Interviewer: What surface of the target does the binder cover?

Designer: A patch of strands and loops on an archaeal deoxyuridine 5'-triphosphate nucleotidohydrolase, where a phenylalanine sits among acidic and basic side chains. The binder, a helical protein of 80 residues, lays its first two helices against it. All the structures here are computed, as is every verdict on whether binding rises, falls or holds.

Interviewer: The target sequence is MLGRSEILRLIKDENLLSDWDEKALGGSGYDLRAGRFYRLKSSSFLGVSSRKTPQVEEIFGDKLVLAPDEYVLVESVESVKMPAGVAARILPRSSLFRCGCMLYTALVDPGFTGTLTMGLKNECAHEFTLERGARVAQIVFEKVEGTTTLYAGKYQGGKIV

The starting binder is SEEEGMSEEELRARIKRLKEQVGEAGEEAQALGADTSEVREQYYEVYRLPLRNAADLRRLVRRLRAVLARARATLARARQ

Predicted structure:
């Protein structure tokens, strides 16, 4: 796990994070802010050799209001530019699950560039409100041991779907 | 201007209120079927701006006032 000084070095020398808030950098990770929100508006398919991602509708407003069982995609304010030898993990801030929400995250591969997309679902029977710009996750960085390849997936550049 | 005499705390409170007003106007215009894409992009850009000092905060207030005026114009047209 990379510490604060190494994260700062990578930000300065390799643009590891852009549009970032210095106050959100911790000792061993960075707190990502909720930037944009999307509802899923169509069916989807994930197959062995093909996929059909759903259509989305971007949610406007200062606040996101999630009804019970509602699911949205959350896009970070920050963008990453992952160095060739560094991967990242995204962990939810505990305030989300204390408020009854699950945050769904994925590995961030070396060579990925763009904003980060997460899933957010309200698992409880009460309404949850999230202010745009609130810190929702912590990204942590790790060196990849040995030889690795760079991200060549379909979401390069921070595509939501 | 009015912002020239405001403390950083007052400017931050003004920014918070302006963000709320833009969001409300934009959300209502979108619900009425208006094309809010340009206003929405201008609104999201404010979350990327540096806020290091009072000059940055005053610039953000002016930016948000302009975005709010556009959001309200869009909403007014959608209501016609």
């Amino acid at each position: 796990m990379l510490g604060r000084s190494e994260i700062l070095r990578l930000i300065k020398d390799e643009n590891l994070l852009s549009d970032w808030d210095e106050k959100a950098l911790g000792g061993s990770g960075y707190d990502l802010r909720a930037g944009r929100f999307y509802r899923l508006k169509s069916s989807s398919f994930l197959g062995v050799s093909s996929r059909k991602t759903p259509q989305v509708e971007e949610i406007f407003g200062d606040k996101l209001v999630l009804a019970p069982d509602e699911y949205v995609l959350v896009e970070s304010v920050e963008s990453v530019k992952m160095p060739a030898g560094v991967a990242a993990r995204i962990l939810p801030r505990s305030s989300l699950f204390r408020c009854g929400c699950m945050l769904y995250t994925a590995l961030v591969d070396p060579g990925f560039t763009g904003t980060l997309t997460m899933g957010l679902k309200n698992e409880c029977a009460h309404e949850f409100t999230l202010e745009r710009g609130a810190r929702v996750a912590q990204i942590v960085f790790e060196k990849v041991e040995g030889t690795t390849t760079l991200y060549a997936g379909k979401y390069q550049g921070g595509k939501i779907v | 201007s009015e912002e020239e005499g405001m403390s950083e705390e007052e400017l931050r409170a003004r920014i918070k209120r302006l963000k709320e007003q833009v969001g409300e106007a934009g959300e209502e215009a979108q619900a009425l079927g208006a094309d809010t894409s340009e206003v929405r992009e201008q609104y999201y850009e404010v979350y990327r701006l540096p806020l290091r000092n009072a000059a940055d905060l005053r610039r953000l207030v002016r930016r948000l006032r302009a975005v709010l005026a556009r959001a309200r114009a869009t909403l007014a047209r959608a209501r016609q």

Each design is compared with the running best, initially this one. Binder Y43, in helix 2, packs against target F60. Is predicted binding enhanced by Y43R?

Designer: No, greatly diminished, and the binder no longer has a reliable predicted placement. A flexible, charged arginine is probably a poor substitute for an aromatic ring beside the nonpolar F60. Y43 stays.

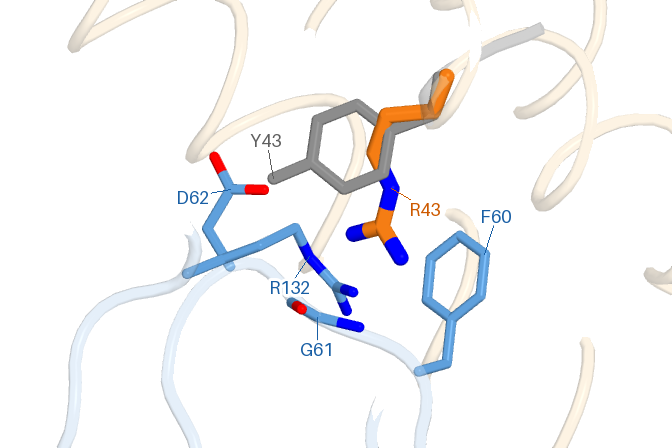
Y43R near target F60, G61, D62 and R132, with the old side chain gray, the new one orange and target residues blue. In every panel, a dashed line is a polar contact in that particular model; a bond that most other predictions lack is treated as absent in the text.

Interviewer: Binder K16, in helix 1, only grazes target E131. True or false: the K16P design and the running best are predicted to bind about equally?

Designer: True. The proline makes no lasting target contact, and the lysine apparently contributes little. Proline usually strains a helix, though no cost shows here. The mutation is not kept.

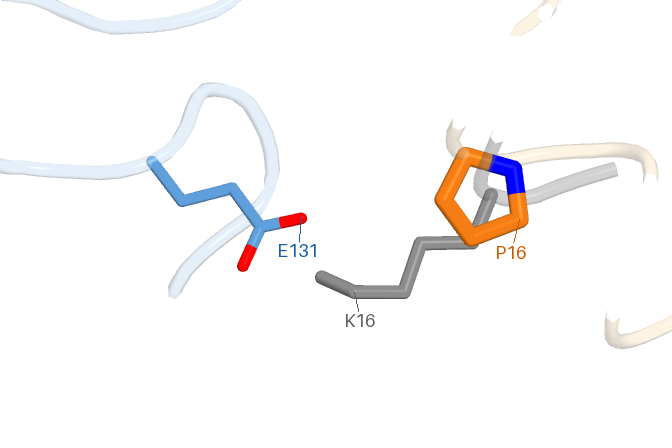
K16P beside target E131.

Interviewer: Binder R48, in helix 2, packs against target D19 and forms a salt bridge with it. Does modelled binding get worse or better with R48K?

Designer: Better, most likely. Lysine still lies against D19, though without the salt bridge in this model, and binder Y47 gains contact with target V77. A slimmer side chain that retains the positive charge may let the helix settle more closely. This becomes the running best.

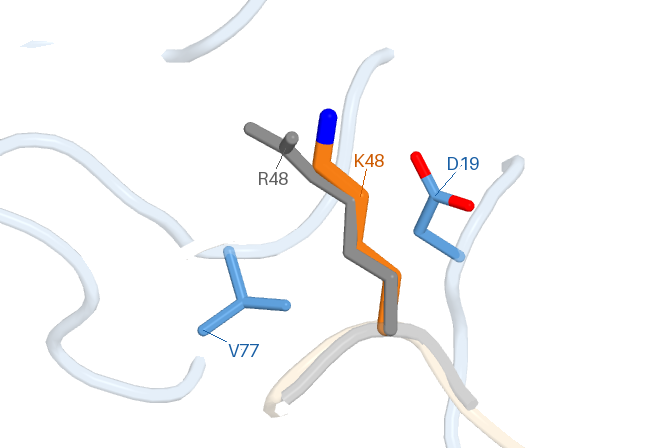
R48K with target D19 and V77.

Interviewer: What is K16F together with K48H likely to do to binding? Binder K16 brushes target E131, and K48 rests on target D19.

Designer: The prediction is a large drop. F16 finds no stable contact, while H48 still touches D19. Binder R12 and E20 move away from target K23 and D62, suggesting a shifted pose. A shorter, mostly neutral histidine may suit the aspartate poorly, but the two mutations' effects cannot be separated. Both are discarded.

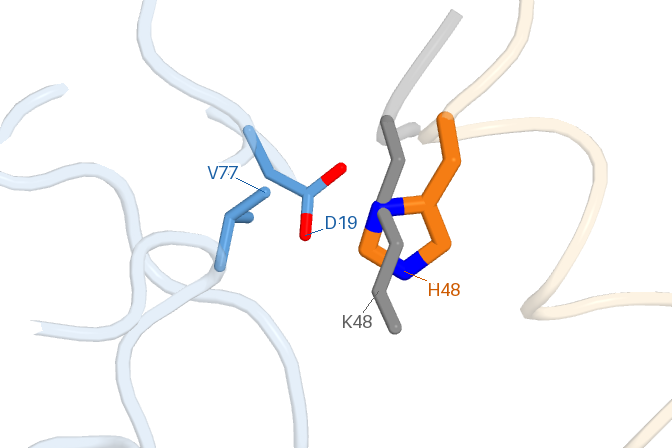
K48H with target D19 and V77.

Interviewer: Binder Q30, in helix 1, hydrogen-bonds to the backbone of target E58. Would Q30E be expected to bind more weakly than the running best, or more strongly?

Designer: Probably neither. Glutamate gives up that bond and leans on target F60 instead, so either the bond is worth little or the new packing compensates. Q30 remains.

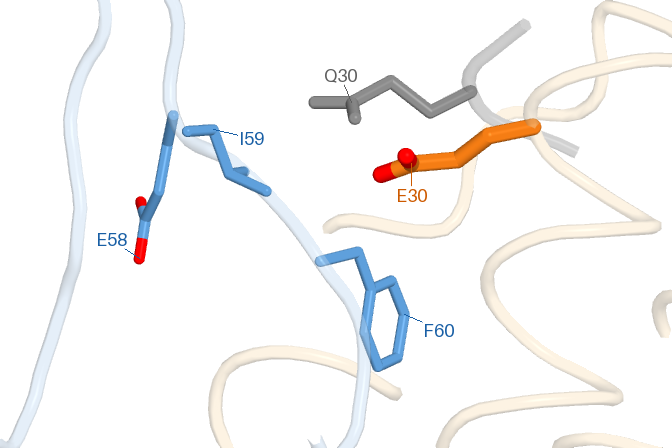
Q30E near target E58, I59 and F60.

Interviewer: Back to binder K48, which lies against target D19. Does K48V enhance computed binding?

Designer: No, it falls sharply. Valine loses D19 and only skims target V77. Binder Q30 and Y43 gain hydrogen bonds to the target, but these do not make up the loss. Taking arginine, lysine, histidine and valine together, I infer that this position favors a long, positive side chain reaching toward the aspartate. K48 is retained.

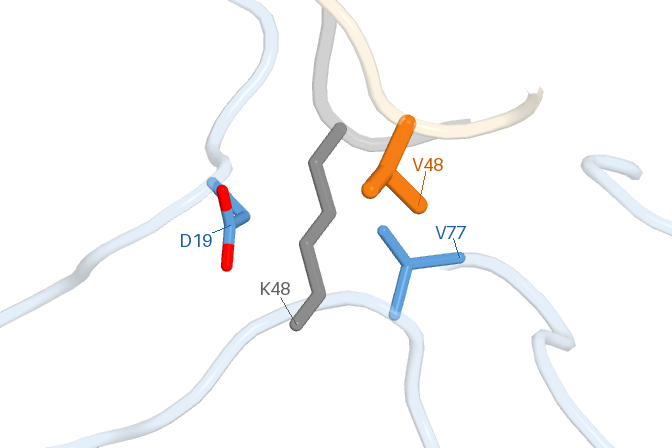
K48V with target D19 and V77.

Interviewer: Binder E27, in helix 1, packs against target F60. My claim is that E27A leaves predicted binding about where it is. True or false?

Designer: True. Alanine makes only glancing contact with target F60 and G61, so the glutamate's packing seems dispensable. The running best is unchanged.

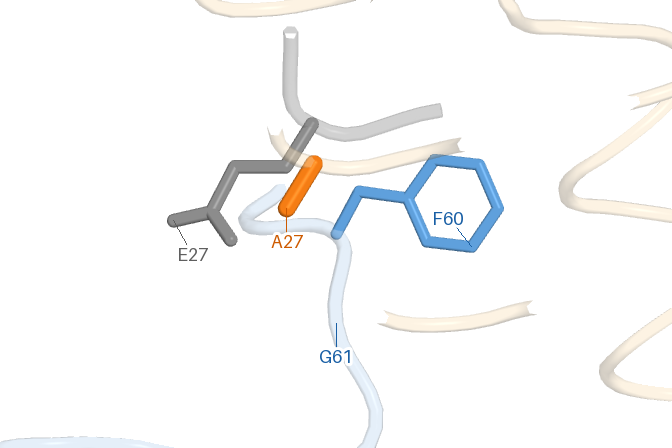
E27A beside target F60 and G61.

Interviewer: Now Y43F with T74I. Binder Y43 sits against target F60, while T74, in helix 3, has no lasting target contact. Is binding predicted to get worse or better?

Designer: Better, most likely. F43 packs against target F60 and D62, and I74 stays clear of the target. Binder V22 joins the packing around F60, while binder Y44 trades target E58 for G35 and the backbone of S76. Keeping the ring without its hydroxyl may suit this nonpolar cluster, and isoleucine might stabilize the binder itself, but neither can be credited alone. Both enter the running best.

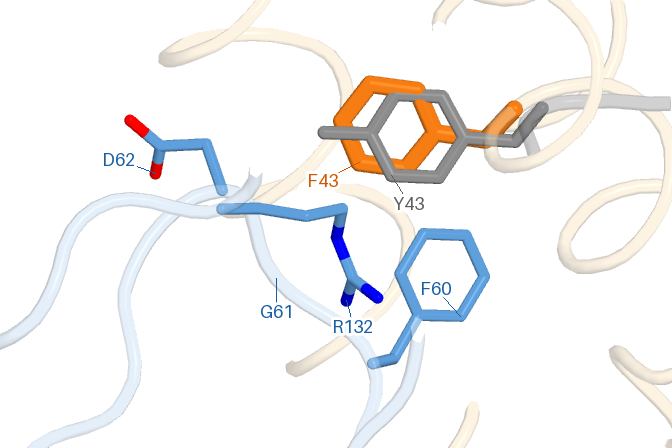
Y43F near target F60, G61, D62 and R132.

Interviewer: Binder G26, in helix 1, just touches target F60, and L51, in a loop, just touches target K23. What do you expect from G26F plus L51I?

Designer: Weaker predicted binding. Both new residues still make only marginal contact. Binder V22 and E27 lose their packing on F60, and Q30 moves against it, losing its bond to the target's E58 backbone. A ring in place of glycine may crowd its neighbors, although this pair alone cannot establish that. Neither is kept.

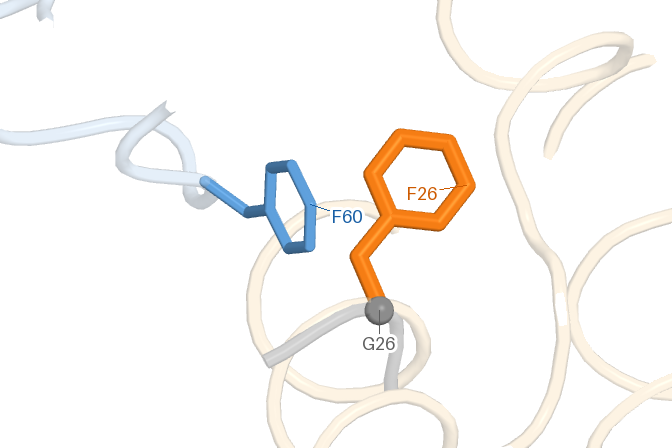
G26F beside target F60.

Interviewer: In helix 1, binder G23 lightly touches target F60, G61 and D62, and E27 packs against F60 and G61. Would G23S with E27Q bind more weakly or more strongly in the model?

Designer: Roughly equally. S23 packs against G61 and hydrogen-bonds to both the side chain and backbone of D62. Q27 packs against F60 and bonds to its backbone, while binder Q30 loses its bond to target E58. The new bonds may do little more than replace bonds to water. The pair is not adopted.

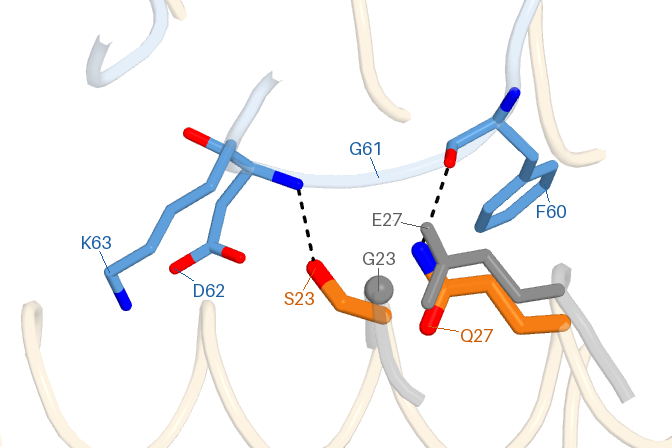
G23S and E27Q with target F60, G61, D62 and K63.

Interviewer: Take L51I by itself, where the binder's leucine grazes target K23. Is predicted binding enhanced?

Designer: No, essentially unaltered, so L51 stays. Isoleucine makes no consistent target contact. That points to G26F as the likelier cause of the loss when the two are combined.

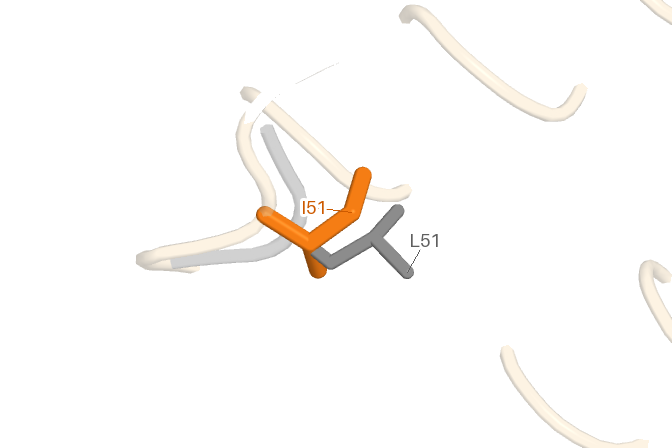
L51I, with no target residue close enough to be drawn.

Interviewer: Binder Y44, in helix 2, packs against target G35 and R36 and hydrogen-bonds to the S76 backbone. True or false: Y44L and the running best have similar predicted binding?

Designer: True. Leucine preserves both packing contacts without the hydrogen bond, which suggests that neither the ring nor its hydroxyl is needed. With no gain, it is not carried forward.

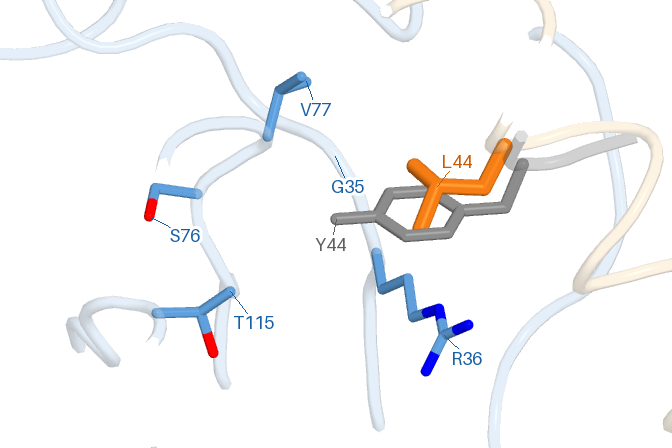
Y44L near target G35, R36, S76, V77 and T115.

Interviewer: Binder K19, in helix 1, has only slight contact with target D62. Does computed binding get worse or better with K19Y?

Designer: Much worse, most likely. Tyrosine hardly touches D62 either. Binder E20 loses its salt bridge to target K63, and binder Y47 switches a hydrogen bond from target R33 to the R132 backbone. Losing a positive charge near D62, or adding bulk, may shift the binder, but the local contacts do not explain so large a drop. K19 stays.

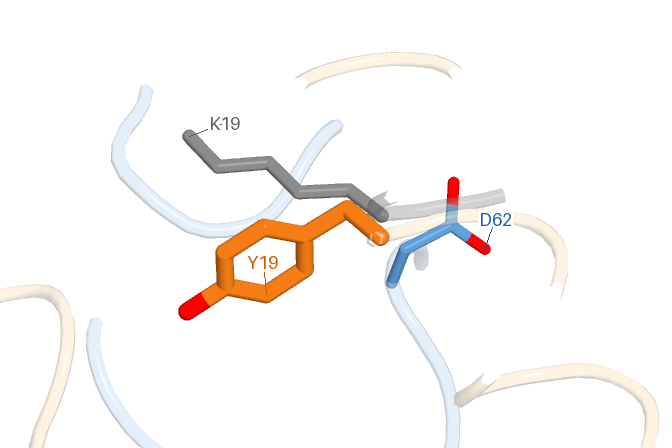
K19Y beside target D62.

Interviewer: What is Y44A likely to do? The binder's tyrosine still lies against target G35 and R36, bonded to the S76 backbone.

Designer: It is predicted to enhance binding. Alanine packs only against R36, and binder Q30 gains a hydrogen bond to the target's F60 backbone. Salt bridges seen in the running best, from binder E20 to target K63 and binder K48 to target D19, disappear. Since leucine merely matches tyrosine, small size may be what helps, giving helix 2 room to settle. Y44A joins the running best.

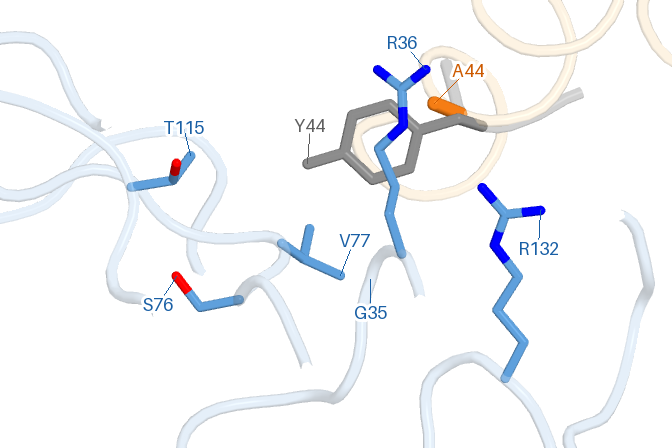
Y44A near target G35, R36, S76, V77, T115 and R132.

Interviewer: Binder R40, in helix 2, packs against target E58 and F60, forms a salt bridge with E58 and sits near the like-charged target R36. Binder F43 packs against target F60 and D62. Would R40Y with F43L be predicted to bind more weakly or more strongly?

Designer: Far more weakly, with no dependable pose. The pair removes a charge partner for E58 and an aromatic partner for F60, and either loss could be responsible. Both mutations are dropped.

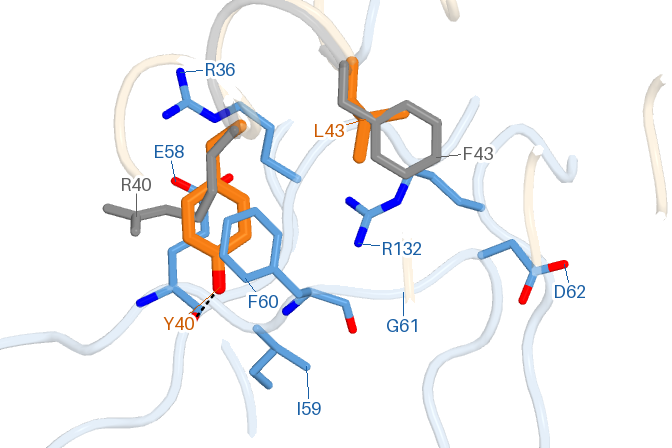
R40Y and F43L with target R36, E58, F60, D62 and R132.

Interviewer: Which design comes out best overall?

Designer: The one carrying Y43F, Y44A, R48K and T74I. It is predicted to bind far better than the start, with a confidently modelled interface. Its sequence is SEEEGMSEEELRARIKRLKEQVGEAGEEAQALGADTSEVREQFAEVYKLPLRNAADLRRLVRRLRAVLARARAILARARQ

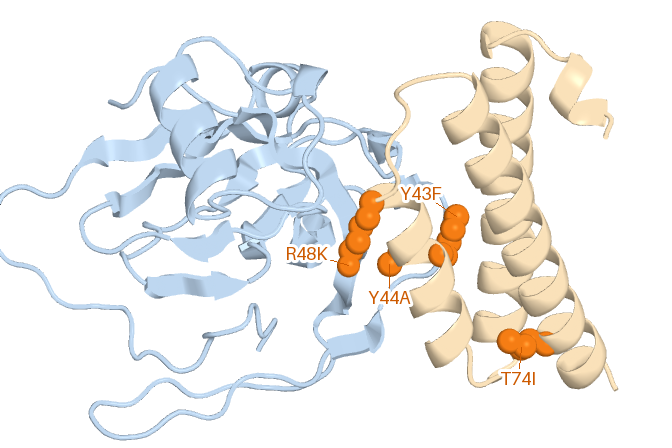
The final complex, with the target pale blue, the binder pale orange and side chains that differ from the start as orange spheres.

Interviewer: So what does this target want from a binder?

Designer: The predictions favor surrounding target F60 with binder V22, T36, V39, R40 and an aromatic ring at 43, where the best design has phenylalanine. Binder R40 and E41 supply opposite charges for target E58 and R36, and Y47 packs against target R132 and G133, though none of those three binder residues is changed on its own. On the binder, the models also favor a small residue at 44, facing target R36, and a long, positive one at 48, preferably lysine, facing target D19.

Binder positions 27, 30 and 51 tolerate the substitutions tried, and extra hydrogen bonds bring no reliable predicted gain. The predictions argue against arginine at 43, valine at 48, tyrosine at 19, combining R40Y with F43L or K16F with K48H, and probably a bulky ring at 26.